User: The target is a STAS domain-containing protein from Sporomusaceae: MSILVKSDFEQVHINIGGDVCQEHIEFLKNKMLDHLQYGYRRIVLNLNAVGSCHAHALAMLSYVQYRMLTCDGELIIEDEQGIMEELVQA

The starting binder is a nanobody: QVQLVESVGGLVQPGDSLRLSCAASGPHFASYSMAWFRQVPGKEREFVSHIILVVNTQYADSVEGRFTISRDSAKRTVYLQMNTLAPEDTAAYYCAAVRRHGPLRNRPELVDSWGQGTLVTVSS

This is the structural model for those sequences.
Amino acid sequence: MSILVKSDFEQVHINIGGDVCQEHIEFLKNKMLDHLQYGYRRIVLNLNAVGSCHAHALAMLSYVQYRMLTCDGELIIEDEQGIMEELVQA
Amino acid sequence: QVQLVESVGGLVQPGDSLRLSCAASGPHFASYSMAWFRQVPGKEREFVSHIILVVNTQYADSVEGRFTISRDSAKRTVYLQMNTLAPEDTAAYYCAAVRRHGPLRNRPELVDSWGQGTLVTVSS
């Protein structure tokens, strides 16, 4: 799994590449929650370069989105490859 | 661009229940949060309910405890179960799809796609 983080004034862009395995899920969760804790309220998660994604990623994303909702934050998922469809069918 | 079609609404009595469904077609359904808004003629569309990604929900205060939003990703469908209906629930109900996964209350401008609407009438 590769990760590239780029922030601007009020949002963070997190670009994920390669394979998201089970062992990456906790790290990715904590990375997003750390940015929320620092005060970002918009996270743009780009999955366009993801080859495969472990099924536990769906529950992780739902939890992060819940945490963001309690702070009036928003999650934006860029997913031209349909990774999210694969996750809901797994 | 996702396309949305609501089920036929209806005429019901106070205290009745009604379930609306909204069928989605087009790409990337799982990447949308889904919502319901409603509109009384002469008024602005108002937020009813929002299901964000898979499970996280929000409700307007006026419907919380009476209405339940849910979705079925395999069927590409979102539902609104409306219980204990009252005359003030009479409105055109609109299904909505939103790419932003966050607060939607009073922000209809964030909606990416609307259904055509379906009328629910509760007798007085």
């Amino acid at each position: 799994m590769s990760i590239l983080v780029k922030s601007d004034f009020e949002q963070v862009h997190i670009n994920i590449g390669g394979d998201v395995c089970q062992e990456h899920i906790e790290f990715l969760k904590n990375k997003m929650l750390d940015h929320l804790q620092y005060g970002y309220r918009r996270i743009v998660l780009n999955l366009n370069a993801v080859g495969s994604c472990h099924a536990h990623a769906l529950a992780m994303l739902s939890y992060v989105q819940y945490r963001m909702l309690t702070c009036d934050g928003e999650l934006i998922i860029e997913d031209e490859q349909g990774i999210m469809e694969e996750l809901v069918q797994a | 661009q996702v396309q949305l079609v609501e089920s036929v609404g209806g005429l019901v009595q106070p205290g009745d229940s009604l379930r609306l469904s909204c069928a989605a077609s087009g790409p990337h359904f799982a990447s949308y949060s889904m919502a319901w808004f409603r509109q009384v003629p002469g008024k602005e569309r108002e937020f009813v309910s929002h299901i964000i990604l898979v499970v996280n929900t929000q409700y307007a205060d006026s419907v919380e405890g009476r209405f339940t939003i849910s979705r079925d990703s395999a069927k590409r469908t979102v539902y609104l179960q409306m219980n204990t209906l009252a005359p003030e629930d009479t409105a055109a109900y609109y299904c909505a799809a939103v790419r932003r996964h966050g607060p939607l209350r009073n922000r209809p401008e964030l909606v990416d796609s609307w259904g055509q609407g379906t009328l629910v009438t509760v007798s007085s």

Where do they meet?

Advisor: The nanobody covers the target's helical residues L58 to L69 and M84 to V88, plus the strand from E74 to I77 and nearby loops. Numbering is sequential along each chain, not an antibody scheme. All structures and binding effects here are computed, with no experimental measurements behind them.

User: What happens with the binder swaps S31->T and P103->D?

Advisor: S31 in CDR1 grazes target D79 and M84, while P103 in CDR3 rests on L69 and D72. Predicted affinity is far lower, and no reliable pose emerges. Aspartate may be repelled by target D72, though either swap could contribute.

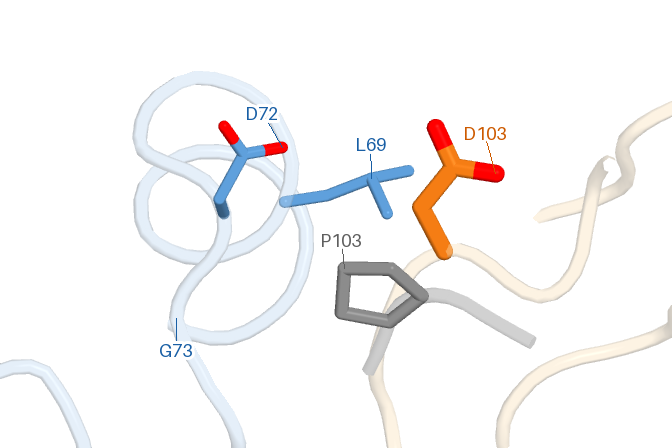
P103->D near target L69, D72 and G73, with the old side chain gray, the new one orange and target residues blue. The close-ups each come from a single predicted structure, whose polar contacts are dashed; the text follows the consensus of the predictions, so the two can differ.

User: And L53->F with H101->F?

Advisor: L53 in CDR2 lies against target Q65. H101 in CDR3 contacts L75 and I77 and hydrogen-bonds through its backbone to Q65 and L75. This variant is expected to be a much weaker binder, with no dependable placement. One of the rings may not fit, possibly the one replacing the smaller leucine.

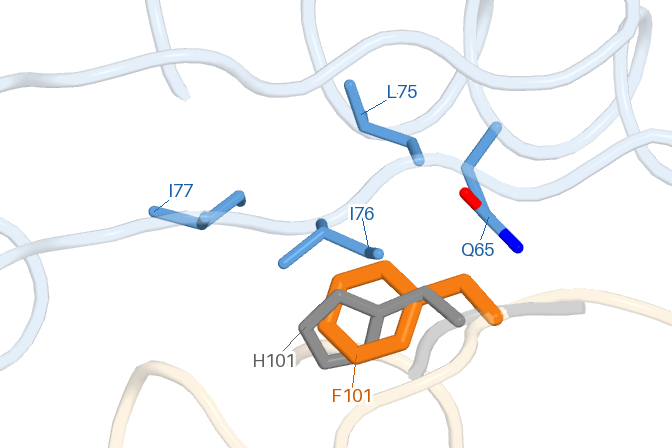
H101->F beside target Q65, L75, I76 and I77.

User: What about S31->T with V55->T?

Advisor: S31 only brushes target D79 and M84, as V55 in CDR2 does S62. Predicted affinity is higher, making this the best design so far. T31 now packs against D79 and M84, perhaps through its added methyl, and binder L53 reaches L61. T55 stays peripheral, though neither swap is isolated. Since T31 is accommodated here, P103->D looks responsible for the earlier loss.

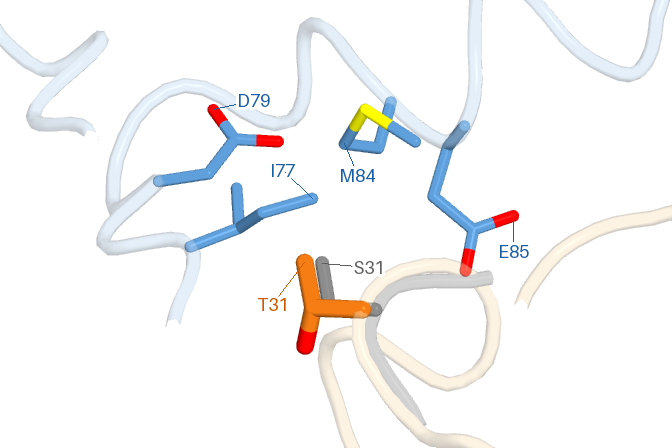
S31->T among target I77, D79, M84 and E85.

User: Keeping those, how do F29->L and L53->N fare?

Advisor: F29's backbone hydrogen-bonds to target E85, and L53 touches L61 and Q65. The pair is expected to reduce affinity sharply, and the pose becomes uncertain. Asparagine probably serves poorly against hydrophobic L61, and F29's ring may support CDR1's shape.

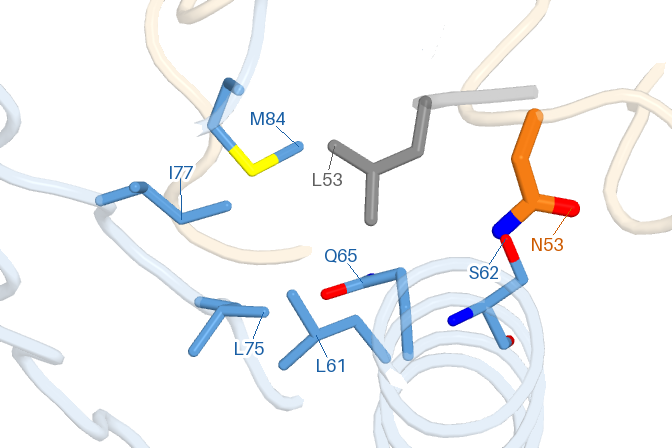
L53->N laid onto the earlier design's pose, near target L61, Q65 and M84.

User: H28->T with R100->W?

Advisor: H28 hydrogen-bonds to target D79's backbone and touches E80. R100 contacts I76 and forms a salt bridge with E74, despite the nearby positive R42. The variant is far inferior by the score and lacks a convincing pose. Tryptophan cannot make that salt bridge, and threonine may be too short to reach D79.

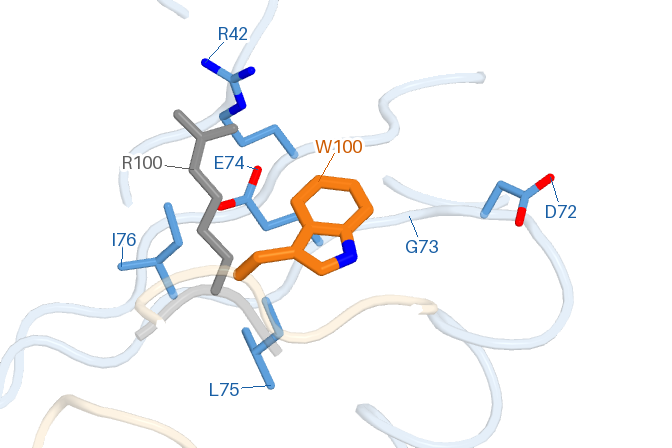
R100->W near target R42, E74 and I76.

User: How about I52->L and G102->H?

Advisor: I52 sits against target Q65 and L69, while G102 skims those two, G73 and E74. Predicted affinity is much lower, with no trustworthy pose. Glycine so close to the target may leave no room for a ring.

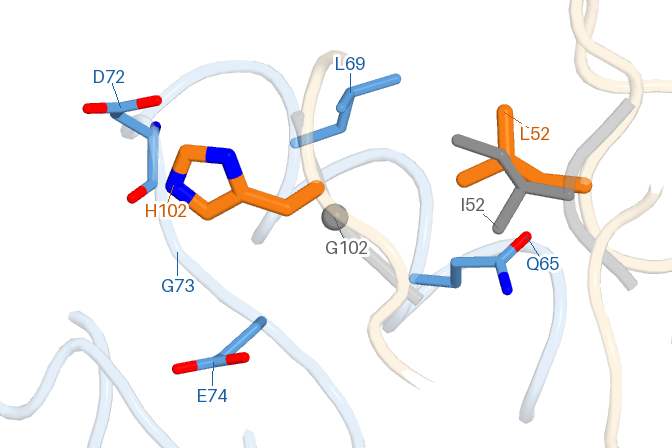
G102->H and I52->L near target Q65, L69, G73 and E74.

User: What do N56->R and H101->L do?

Advisor: N56 hydrogen-bonds to target S62's backbone and leans on Y66. H101 contacts Q65, L75 and I77. Together the swaps are expected to reduce affinity greatly, leaving the placement unresolved. Arginine may be too long to reproduce asparagine's close hydrogen bond.

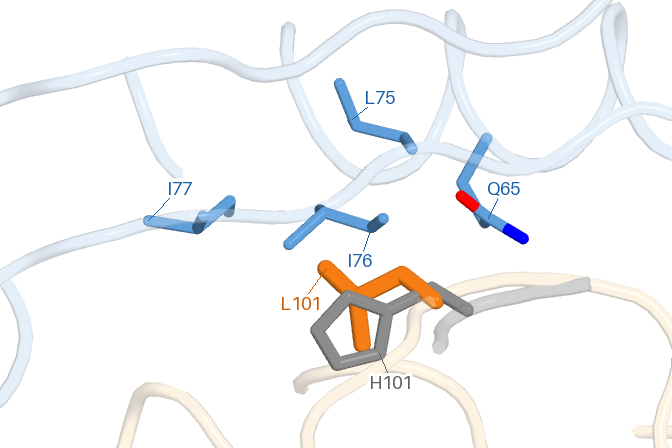
H101->L beside target Q65, L75 and I77.

User: And H101->L with P103->D?

Advisor: H101 pairs backbone to backbone with target L75, and P103 covers L69 and D72. This is expected to be a far weaker binder, with no reliable pose. Both variants carrying D103 fare this way, consistent with charge repulsion or the loss of proline's rigidity.

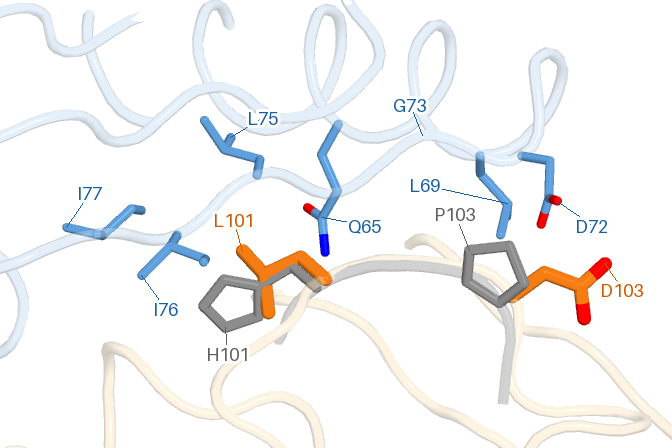
H101->L and P103->D near target L69, D72, L75 and I77.

User: What of F29->R with P103->H?

Advisor: F29 bonds to target E85 through its backbone, while P103 meets L69 and D72. Predicted affinity is far lower, and the docking is uncertain. Histidine brings no negative charge, so proline's shape may matter, although arginine could instead be unsettling CDR1.

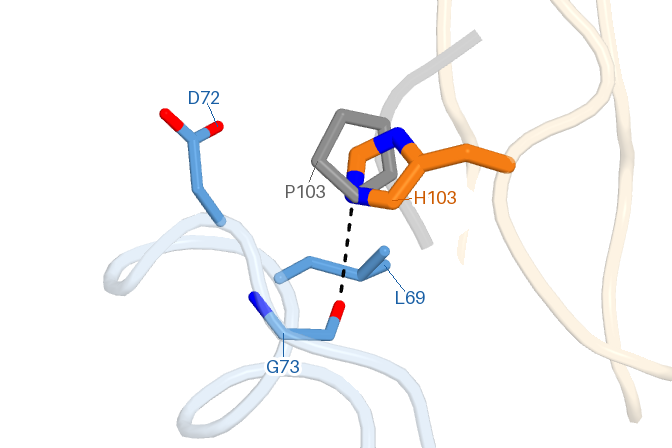
P103->H near target L69, D72 and G73.

User: V54->E with H101->F?

Advisor: V54 in CDR2 touches target L58, and H101 lies against Q65, L75 and I77. The variant is expected to be a much stronger binder and becomes the best design so far.

F101 keeps that packing and the backbone bond to L75, though not the bond to Q65. E54 contacts both L58 and S62, and binder L53 also gains S62. Binder T31 loses D79, and R100 loses I76. Phenylalanine plausibly suits hydrophobic L75 and I77 better than histidine, but the longer E54 may share the credit. The earlier loss with F101 now points toward L53->F.

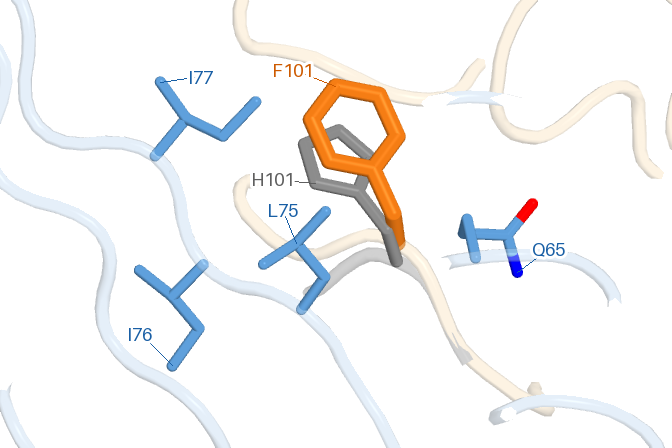
H101->F against target Q65, L75 and I77.

User: From that design, what about F29->L and L53->P?

Advisor: F29 still bonds to target E85, and L53 spans L61, S62 and Q65. The result is far inferior by the score, without a dependable pose. Proline would shorten the side chain and constrain CDR2, though F29->L may also cost something.

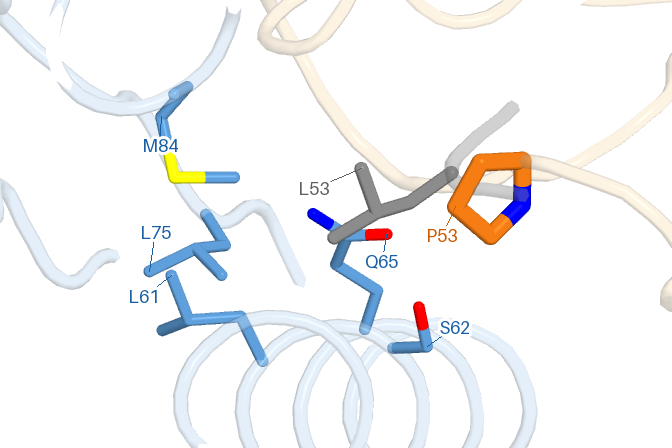
L53->P near target L61, S62 and Q65.

User: E54->Y with F101->I?

Advisor: E54 rests on target L58 and S62, and F101 on Q65, L75 and I77. Predicted affinity is much lower, with no settled placement. Tyrosine may be too bulky, or isoleucine's branch near the backbone may disturb the pairing with L75.

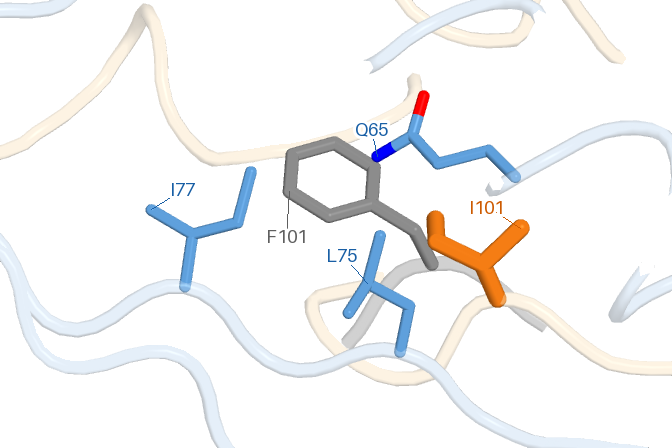
F101->I beside target Q65, L75 and I77.

User: And E54->V with F101->L?

Advisor: These replace the same contacts, with target L58 and S62 and with Q65, L75 and I77. The variant is expected to be a weaker binder, though it holds its pose. V54 touches only L58, while L101 keeps the packing and the L75 bond and regains the backbone bond to Q65. Smaller side chains may fill the site less well. Because leucine fits here, the earlier losses with H101->L probably stem from N56->R and P103->D.

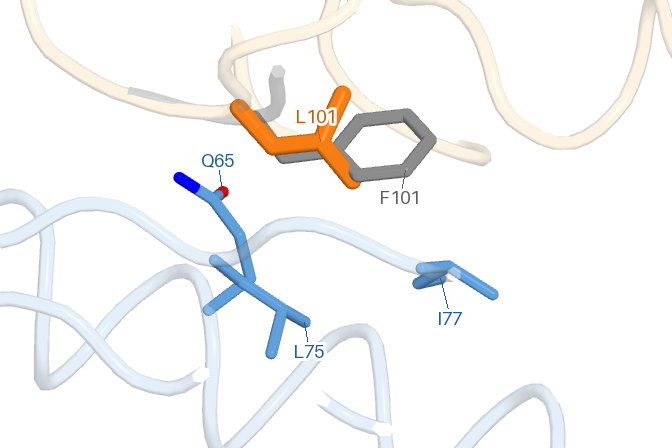
F101->L against target Q65, L75 and I77.

User: How do R99->N and F101->I do?

Advisor: R99 in CDR3 just grazes target I76 and I77, while F101 packs on Q65, L75 and I77. The swaps are expected to reduce affinity steeply, and no credible pose remains. A second loss with I101 suggests that hydrophobicity alone is insufficient, although R99->N may contribute.

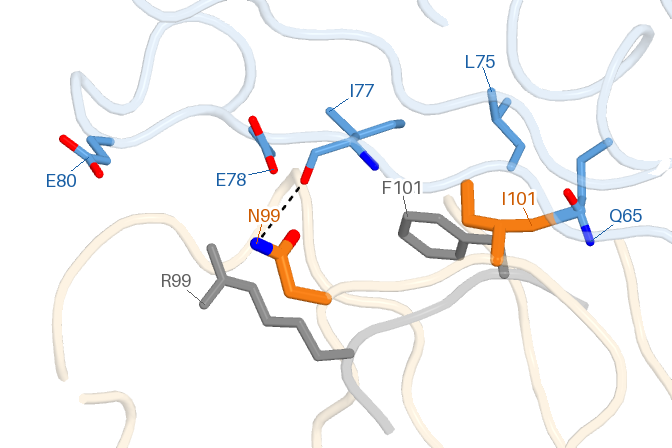
F101->I and R99->N near target L75, I77, E78 and E80.

User: What about A30->I and F101->S?

Advisor: A30 nestles against target M84, E85 and V88, its backbone bonded to E85. F101 covers Q65, L75 and I77. Predicted affinity is far lower, with the placement in doubt. Serine probably leaves the hydrophobic patch uncovered, and isoleucine may crowd alanine's spot.

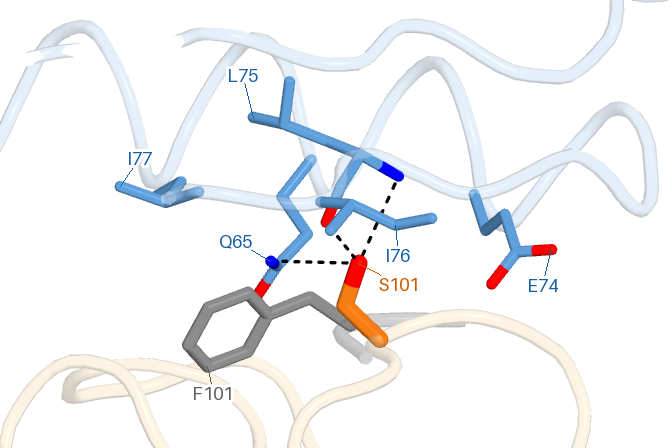
F101->S near target Q65, L75 and I77.

User: And I52->L with E54->L?

Advisor: I52 touches target Q65 and L69, and E54 touches L58 and S62. Predicted affinity is about the same, so the best design so far stands. Both leucines retain those contacts. Binder L53 adds backbone hydrogen bonds to S62 and Q65, and N56 adds one to S62, without a net gain. Reach may matter more than charge at 54, and the fit of L52 implicates G102->H in the earlier loss.

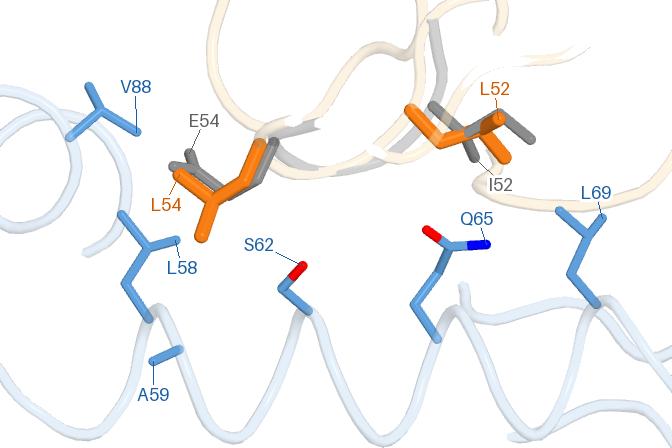
E54->L and I52->L near target L58, S62, Q65 and L69.

User: Which design is best overall?

Advisor: The one carrying S31->T, V54->E, V55->T and H101->F, which has a confidently modelled interface and far higher predicted affinity than the start: QVQLVESVGGLVQPGDSLRLSCAASGPHFATYSMAWFRQVPGKEREFVSHIILETNTQYADSVEGRFTISRDSAKRTVYLQMNTLAPEDTAAYYCAAVRRFGPLRNRPELVDSWGQGTLVTVSS

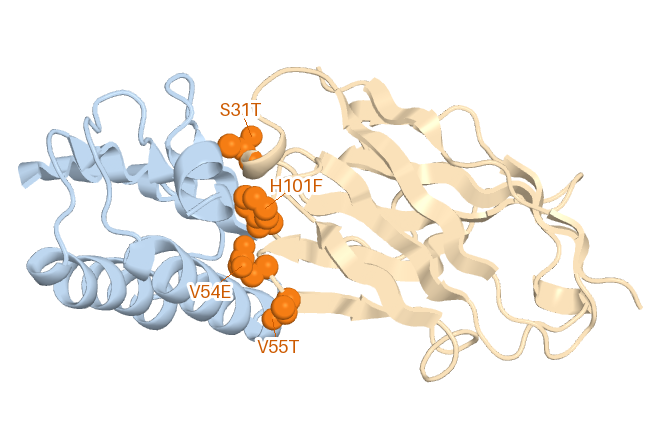
The whole final complex, with the target pale blue, the binder pale orange and side chains that differ from the start as orange spheres.

User: So what does this target want from a binder?

Advisor: In CDR3, the predictions favor phenylalanine at 101, covering target L75 and I77 while pairing with L75's backbone. Around it, they favor keeping R100 for the salt bridge to target E74, a tiny G102, and P103 against L69 and D72.

In CDR2, they favor isoleucine or leucine at 52, leucine at 53, glutamate or leucine at 54 to span target L58 and S62, and N56 for hydrogen bonds to that helix. In CDR1, H28 and the backbones of F29 and A30 bond to target D79 and E85, while T31 rests on M84.

They disfavor aspartate or histidine at 103, isoleucine or serine at 101, added bulk at 30, 56 or 102, and replacing F29, L53 or R100. Every variant pairs two swaps, so these single-position preferences remain inferences.